# A minibinder on an actinomycete deaminase domain, one substitution at a time

The target is a CMP/dCMP-type deaminase domain-containing protein from Actinomycetes, and the sequence used here may be only one domain of it. Enzymes of this family typically hold a zinc ion and remove an amino group from cytosine-type nucleotides.

Target sequence: MTVESDDERWMRHAIELARHCPPSPDAFSVGAVVVVENEVVAQGYSRQDNPHDHAEEVALRALRLAPGREMTTQDDHIGGGDLTDATIYSTMEPCGERASRPIPCAQLIIQSGLTRVVYAVGEPTTFVAAPRGAQLLREAGLTVVYLPELAKAAREVSRPIMLVCRICL

The binder is a minibinder of 85 residues.

Starting design: PSEAERKYEAFKAAGILKAVKEQPDGVFDLLMRDPDTGEDFPLIYDPEDKEVKINASEEDYRRLLPMIKDVLRTVLEVFKERRQQ

Folding the sequences together gives this model.
């Protein structure tokens, strides 16, 4: 058996989490996991608490509320005192624009103090008039990693219920 | 413009092809509109596996298939041409 990287391990965790999303005929299912020092400290998935939830915002909301991570003291119980060594794993590229909420997930990640983002599937529908989420994160100074090894697995769990057909062009 | 580019722009102008993205791994994400119902549907095409994944019933897929093929051929040719320019 080959030994997978830490990024692959945690992305598989996010993929498994995405399987918990409430079924949807037309929305993508995303899982997100925040990891510090090889430990999951927060997680979330699409539509977890309400129909408009994005996985990343649920995970970041959980991170803010975690014991010892309240925003009033960033040095309490976190190894390293802040999130400089924290990575968020999202099965899908965090959105750069969002009609239903005033702040898109990429911006929420920037504001969180996280420094590293890993994703497996790019945002599936594209409107090129605005910066994409990964580009926005990189421009803000975060390390953004695309993880192609898991792109197929992440795509399978994230897509709405779909008919699969072989096609001859 | 090439024939493929003209067809591509025509699909966009007709509202049939709403969005196209080539993923880094070469898979294409499309958002198309069913011209009979006016409903948008996502379509994922993997050229390596030669598979389409579509949010549609089997009946709707069979009805839409000629259009889907024409759109996919057009998209593939346009993206090929743009890489060569």
């Amino acid at each position: 058996m080959t030994v997978e990287s830490d990024d692959e391990r945690w992305m598989r965790h996010a993929i498994e989490l995405a399987r918990h999303c409430p079924p949807s005929p037309d929305a993508f299912s995303v899982g997100a996991v925040v990891v510090v020092e090889n430990e999951v400290v927060a997680q979330g998935y699409s539509r977890q608490d309400n129909p408009h939830d994005h996985a990343e915002e649920v995970a970041l909301r959980a991170l803010r509320l975690a014991p010892g991570r309240e925003m009033t003291t960033q040095d309490d119980h976190i190894g390293g005192g802040d999130l400089t060594d924290a990575t968020i794993y999202s099965t899908m590229e965090p959105c750069g624009e969002r009609a239903s909420r005033p702040i898109p997930c990429a911006q929420l990640i920037i504001q969180s103090g996280l420094t590293r983002v890993v994703y497996a599937v790019g945002e599936p529908t594209t409107f090129v008039a605005a910066p994409r989420g990964a580009q926005l994160l990189r421009e803000a100074g975060l390390t953004v990693v695309y993880l192609p090894e898991l792109a197929k697995a992440a795509r399978e769990v994230s897509r709405p219920i779909m008919l699969v057909c072989r096609i001859c062009l | 413009p090439s024939e493929a580019e003209r067809k591509y722009e025509a699909f966009k102008a007709a509202g049939i092809l709403k969005a196209v993205k080539e993923q880094p791994d070469g898979v294409f994400d499309l958002l198309m509109r069913d011209p009979d119902t006016g409903e948008d549907f996502p379509l994922i095409y993997d050229p390596e596996d030669k598979e389409v994944k579509i949010n549609a019933s089997e009946e709707d897929y069979r009805r839409l298939l000629p259009m889907i093929k024409d759109v996919l051929r057009t998209v593939l040719e346009v993206f090929k041409e743009r890489r060569q320019q």

The site combines an exposed strand edge with several loops. Target residues Leu163 to Arg166 form the strand, which runs into a tail of Ile167, Cys168 and Leu169. Around it lie the loop from Arg159 to Met162, a second loop from Val121 to Phe127, Tyr146, and the helix carrying Ala151, Lys152 and Arg155.

In the starting design, the backbone of binder strand 4 (Lys50, Val52, Ile54) hydrogen-bonded with the backbone of target Ile167, Cys165 and Leu163. Binder helix 2 added side chains against the same stretch, while binder strands 1 and 2 and their connecting loop faced the 121–127 loop, Tyr146 and Arg155.

All of this is modelled: the structures are predictions, and every verdict on binding is a computed judgement, drawn from how a structure prediction model rated the interface, with nothing measured in a lab. Each step below was made on the current lead, which at first was the starting design.

## Helix 2 over the target strand

The first step paired two substitutions, A19S and Y61F. Binder Ala19, on strand 1, sat near target Thr126 with little real contact. Binder Tyr61, on helix 2, rested against target Leu163 and Cys165. Applied to this binder, A19S with Y61F was predicted to be detrimental to binding the target, so the current lead stayed as it was. The model did not settle on a trustworthy placement for the variant, so there are no new contacts to read. One substitution added a hydroxyl and the other removed one, and this step can't say which mattered.

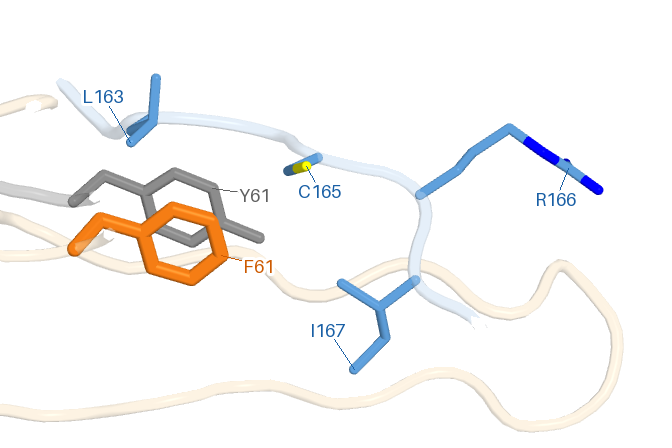
Y61F on the binder, with the old side chain in gray, the new one in orange and target residues Leu163, Cys165, Arg166 and Ile167 in blue. Dashes in these pictures mark polar contacts in a single prediction; only those that persist from model to model count as bonds in the text.

The next step was Y61K alone, at the same helix position over Leu163 and Cys165. Comment attached to Y61K: predicted to hurt binding. The current lead was kept. Again the complex was not placed with confidence. A likely reason is that lysine swaps an aromatic ring for a charged chain beside largely nonpolar target side chains.

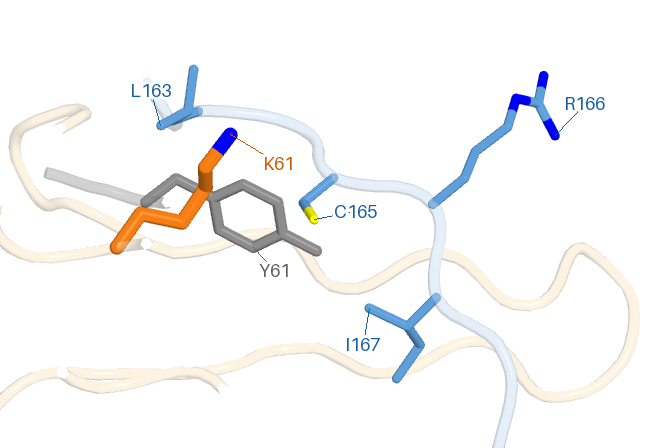
Y61K on the binder, shown with target residues Leu163, Cys165, Arg166 and Ile167.

## Strand 4 and its surroundings

The third step joined E51S on strand 4 to R73P on helix 2. Glu51 lay close to target Val164, Cys165, Arg166 and Ile167 but made only slight contact with them. Arg73 lay against target Leu169. Grafting E51S and R73P onto the current lead was predicted to loosen its grip on the target, and neither was carried forward. No reliable pose came back. Proline often disturbs a helix, so R73P is a plausible culprit, but the pairing leaves E51S untested on its own.

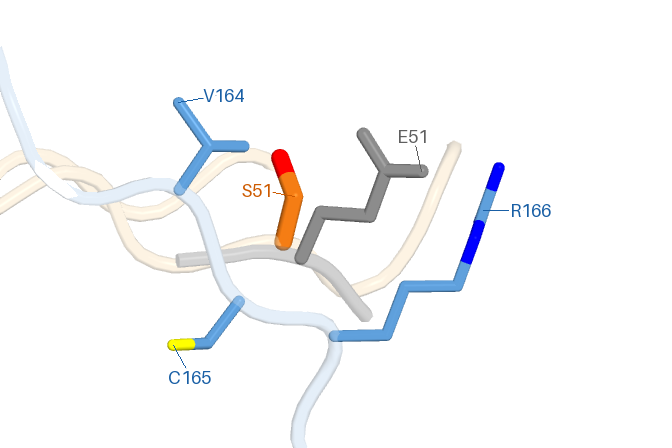
E51S on the binder, shown with target residues Val164, Cys165 and Arg166.

The fourth step combined P42V with E51N. Pro42, on strand 3, packed against target Met162, while Glu51 had the same light contacts as before. Applied to this binder, P42V with E51N was predicted to be detrimental to binding the target, and the lead did not change. The variant's interface could not be modelled with confidence, and the result can't be divided between the two positions.

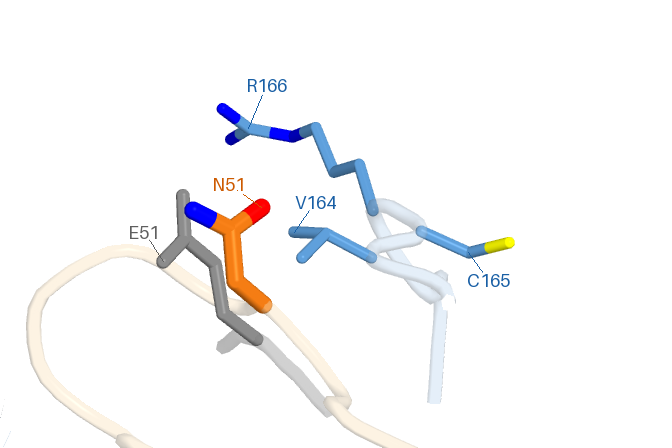
E51N on the binder, shown with target residues Val164, Cys165 and Arg166.

The fifth step was E51L by itself, replacing the charged side chain beside Val164, Cys165, Arg166 and Ile167 with a nonpolar one. Comment attached to E51L: predicted to hurt binding. The current lead stood. With no dependable pose and so little contact to begin with, the listed contacts don't explain this result.

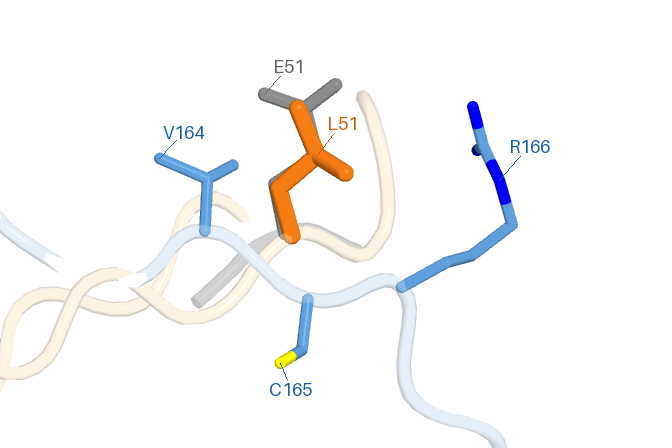
E51L on the binder, shown with target residues Val164, Cys165 and Arg166.

## Strands 1 and 2 and the loop between them

The sixth step was V27E. Val27, on strand 2, packed against target Arg155. Grafting V27E onto the current lead was predicted to loosen its grip on the target, so valine stayed. The model offered no firm placement. On charge alone, glutamate beside an arginine looks attractive. Perhaps the nonpolar packing was worth more here, especially as binder Asp25 already formed a salt bridge with Arg155.

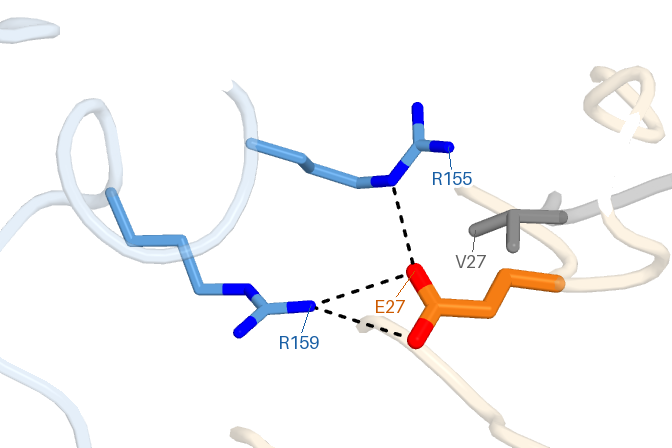
V27E on the binder, shown with target residues Arg155 and Arg159.

The seventh step was K21Y, on strand 1. Lys21 formed a salt bridge with target Glu93, and its side chain hydrogen-bonded to the backbone of Glu123, but its positive charge also sat close to that of target Arg132. Applied to this binder, K21Y was predicted to be beneficial for binding the target, and it became part of the current lead. Tyr21 packed on target Gly122, Glu123, Pro124 and Arg132, and hydrogen-bonded to Arg132. Some contacts vanished elsewhere: Ile44 with Met162, Lys53 with Arg159, and the Asn55 side chain with the backbone of Pro25. The probable gain is a broad aromatic surface in place of a charge that Arg132 would repel.

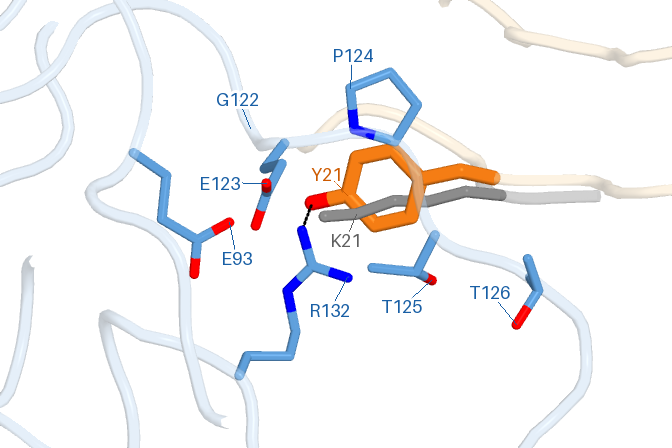
K21Y on the binder, shown with target residues Glu93, Gly122, Glu123, Pro124, Thr125, Thr126 and Arg132.

The eighth step, now on the lead carrying Tyr21, was P24V. Pro24, in the loop after strand 1, packed against target Tyr146. Comment attached to P24V: predicted to hurt binding, and by a large margin. Proline was retained, and the variant had no confident placement. Valine is nonpolar too, so greasiness alone evidently isn't enough; proline's rigidity may help hold the loop in shape.

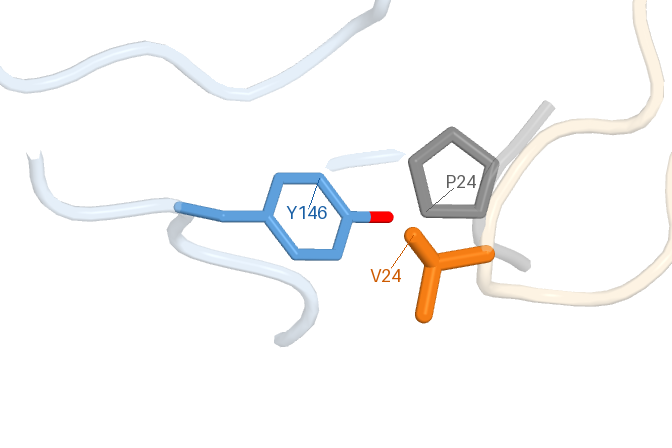
P24V on the binder, shown with target residue Tyr146.

The ninth step went back to strand 4 with E51V, where Glu51 still made only light contact with Val164, Cys165, Arg166 and Ile167. Grafting E51V onto the current lead was predicted to leave its grip on the target about unchanged, and the lead kept glutamate. Val51 stayed near Val164, Cys165 and Arg166, again without much contact, while the backbone hydrogen bond from binder Asp25 to target Tyr146 disappeared. Valine's compact, branched side chain generally suits a strand, which may be why it was tolerated.

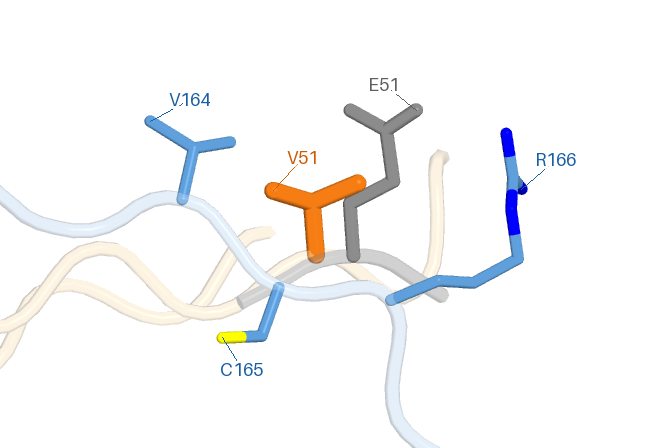
E51V on the binder, shown with target residues Val164, Cys165 and Arg166.

The tenth step paired D25N with A56V. Asp25, in the same loop as Pro24, formed a salt bridge with target Arg155, and its backbone hydrogen-bonded to Tyr146. Ala56, in the loop after strand 4, only brushed target Leu163. Applied to this binder, D25N with A56V was predicted to be strongly detrimental to binding the target, and both were dropped. No pose could be trusted. Asparagine has no charge with which to keep the salt bridge, which may account for much of the loss, though A56V could have contributed.

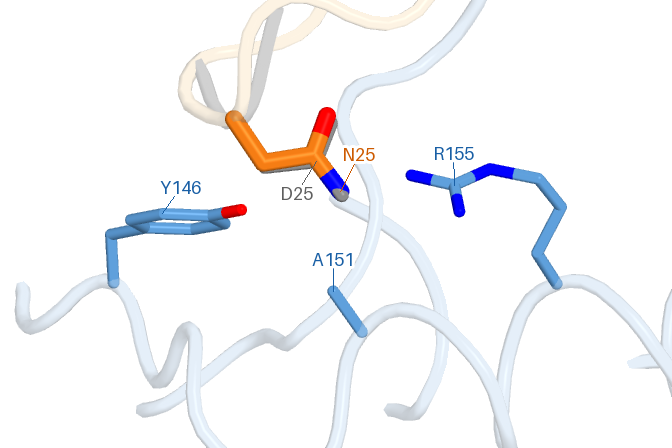
D25N on the binder, with the variant laid onto the earlier design's pose, shown with target residues Tyr146, Ala151 and Arg155.

The eleventh step was Q23D, on strand 1. Gln23 packed against target Gly122, and its side chain hydrogen-bonded to that residue's backbone. Comment attached to Q23D: predicted to hurt binding badly. Glutamine stayed in the lead. The model gave no usable view of the new contacts. Aspartate is shorter and negatively charged, so it probably could not replace what glutamine did.

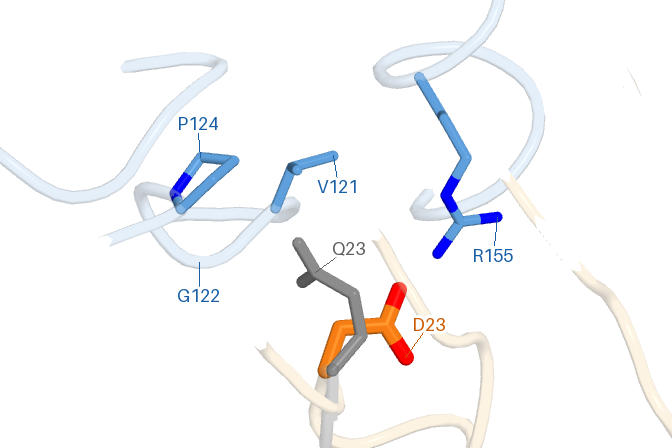
Q23D on the binder, with the variant laid onto the earlier design's pose, shown with target residues Val121, Gly122, Pro124 and Arg155.

## Strands 3 and 4 around Met162

The twelfth step was K53M, on strand 4. In the current lead, Lys53 packed on target Met162 and Val164; the salt bridge to Glu156 seen in the starting design was no longer present. Grafting K53M onto the current lead was predicted to improve its grip on the target, so it was carried forward alongside K21Y. Met53 packed on Arg159, Met162 and Val164, while Ile44 regained Met162 and Val52 gained packing on Cys165. An uncharged, flexible side chain probably suits this mostly nonpolar patch better than lysine.

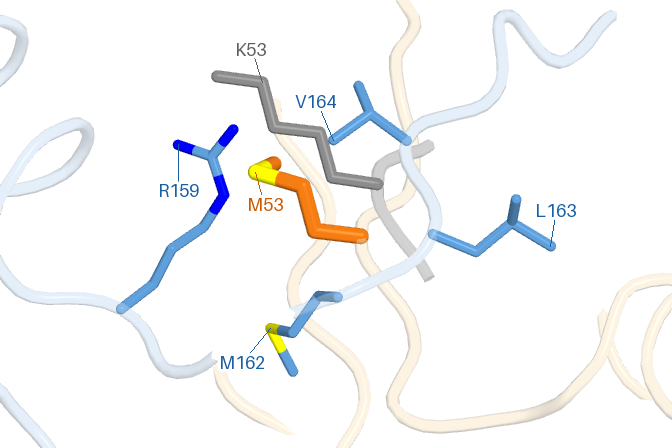
K53M on the binder, shown with target residues Arg159, Met162, Leu163 and Val164.

The thirteenth step combined P42I with E51V. Pro42 packed on target Met162, and Glu51 had its usual slight contacts along the target strand. Applied to this binder, P42I with E51V was predicted to be beneficial for binding the target, and both joined the current lead. Ile42 still packed on Met162, and Val51 stayed near Val164, Cys165, Arg166 and Ile167. Asp25 lost its backbone hydrogen bond to Tyr146 and its packing on Ala151. E51V had looked neutral alone in an earlier lead, which hints at P42I or at the combination, but P42I was never tried by itself.

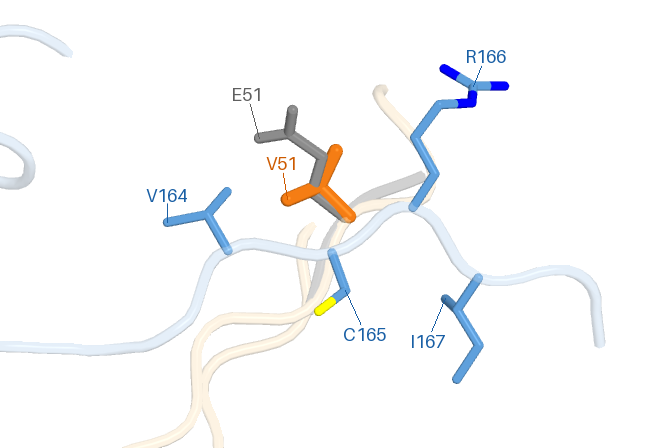
E51V on the binder, shown with target residues Val164, Cys165, Arg166 and Ile167.

The fourteenth step paired V52I with Y61F. Val52, on strand 4, packed on target Cys165 and Ile167 and shared a backbone-to-backbone hydrogen bond with Cys165; Tyr61 packed on Cys165. Comment attached to V52I with Y61F: predicted not to matter much for binding. The lead kept Val52 and Tyr61. Ile52 preserved the backbone bond and the Ile167 contact but lost packing on Cys165, whereas Phe61 touched both Leu163 and Cys165. Ala19 lost Thr126, and Tyr45 lost Ile167. These small gains and losses may have roughly cancelled.

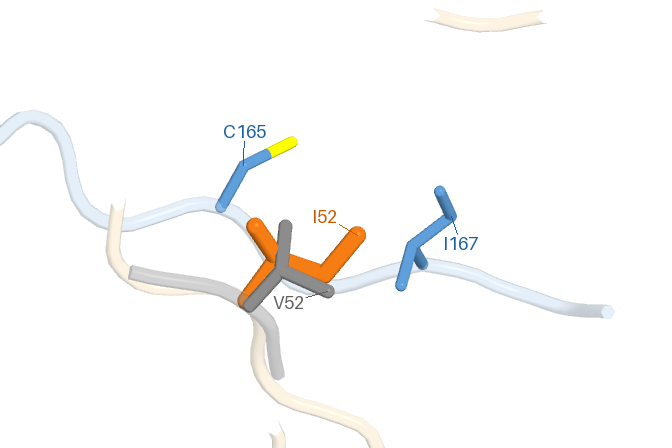
V52I on the binder, shown with target residues Cys165 and Ile167.

The fifteenth step was L65R, on helix 2, where Leu65 packed against target Ile167. Grafting L65R onto the current lead was predicted to leave its grip on the target about unchanged, and leucine stayed. Arg65 made only marginal contact with Arg166, Ile167 and Cys168. The lost packing would suggest some cost, so the contacts don't explain the neutral result.

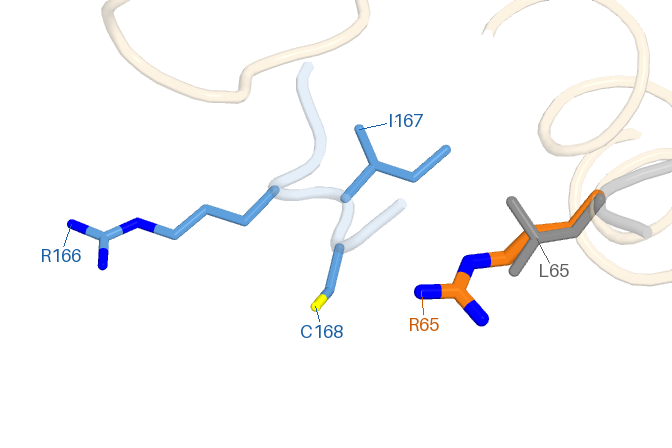
L65R on the binder, shown with target residues Arg166, Ile167 and Cys168.

The best design overall was therefore the one from the thirteenth step, carrying K21Y, P42I, E51V and K53M. It was predicted to bind far better than the starting design.

Final design: PSEAERKYEAFKAAGILKAVYEQPDGVFDLLMRDPDTGEDFILIYDPEDKVVMINASEEDYRRLLPMIKDVLRTVLEVFKERRQQ

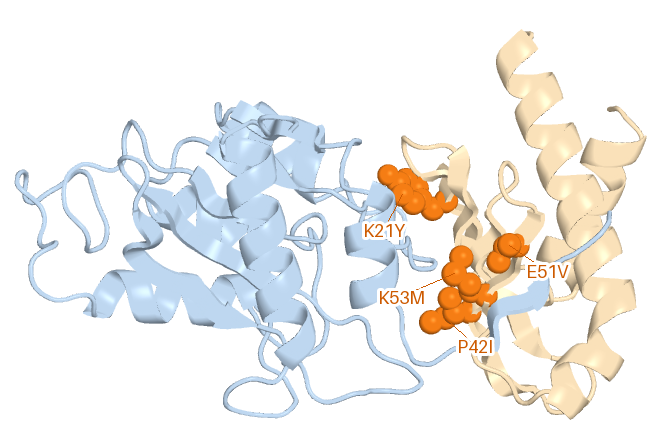
The whole final complex, with the target in pale blue, the binder in pale orange and the side chains that differ from the start as orange spheres.

## What this target wants from a binder

The predictions favor a binder strand paired with target residues Leu163 to Ile167, with nonpolar side chains around it. Position 53 favored methionine over lysine beside Met162 and Val164. Position 42 can hold isoleucine against Met162, though its benefit was seen only together with Val51; valine there fared worse, but alongside Asn51. Position 51 accepted valine, while leucine was unfavorable, and serine and asparagine remain unresolved because each came with another change.

Facing the 121–127 loop, the predictions favor an aromatic residue at 21, near Arg132, and glutamine at 23, bonded to the backbone of Gly122. They also favor keeping Pro24 against Tyr146 and a nonpolar residue at 27 beside Arg155. Asp25 is worth keeping for its salt bridge to Arg155, although its replacement was tested only together with A56V.

On helix 2, position 61 favors an aromatic residue over lysine. Phenylalanine was unfavorable alongside A19S and neutral alongside V52I, so the tyrosine hydroxyl's role is unclear. Position 65 looks more forgiving, since leucine and arginine came out about even.

The changes to avoid are aspartate at 23, valine at 24, glutamate at 27 and lysine at 61. The broader lesson is to match each side chain to its immediate surroundings: a nearby opposite charge did not rescue V27E, and a nonpolar replacement did not rescue P24V or E51L.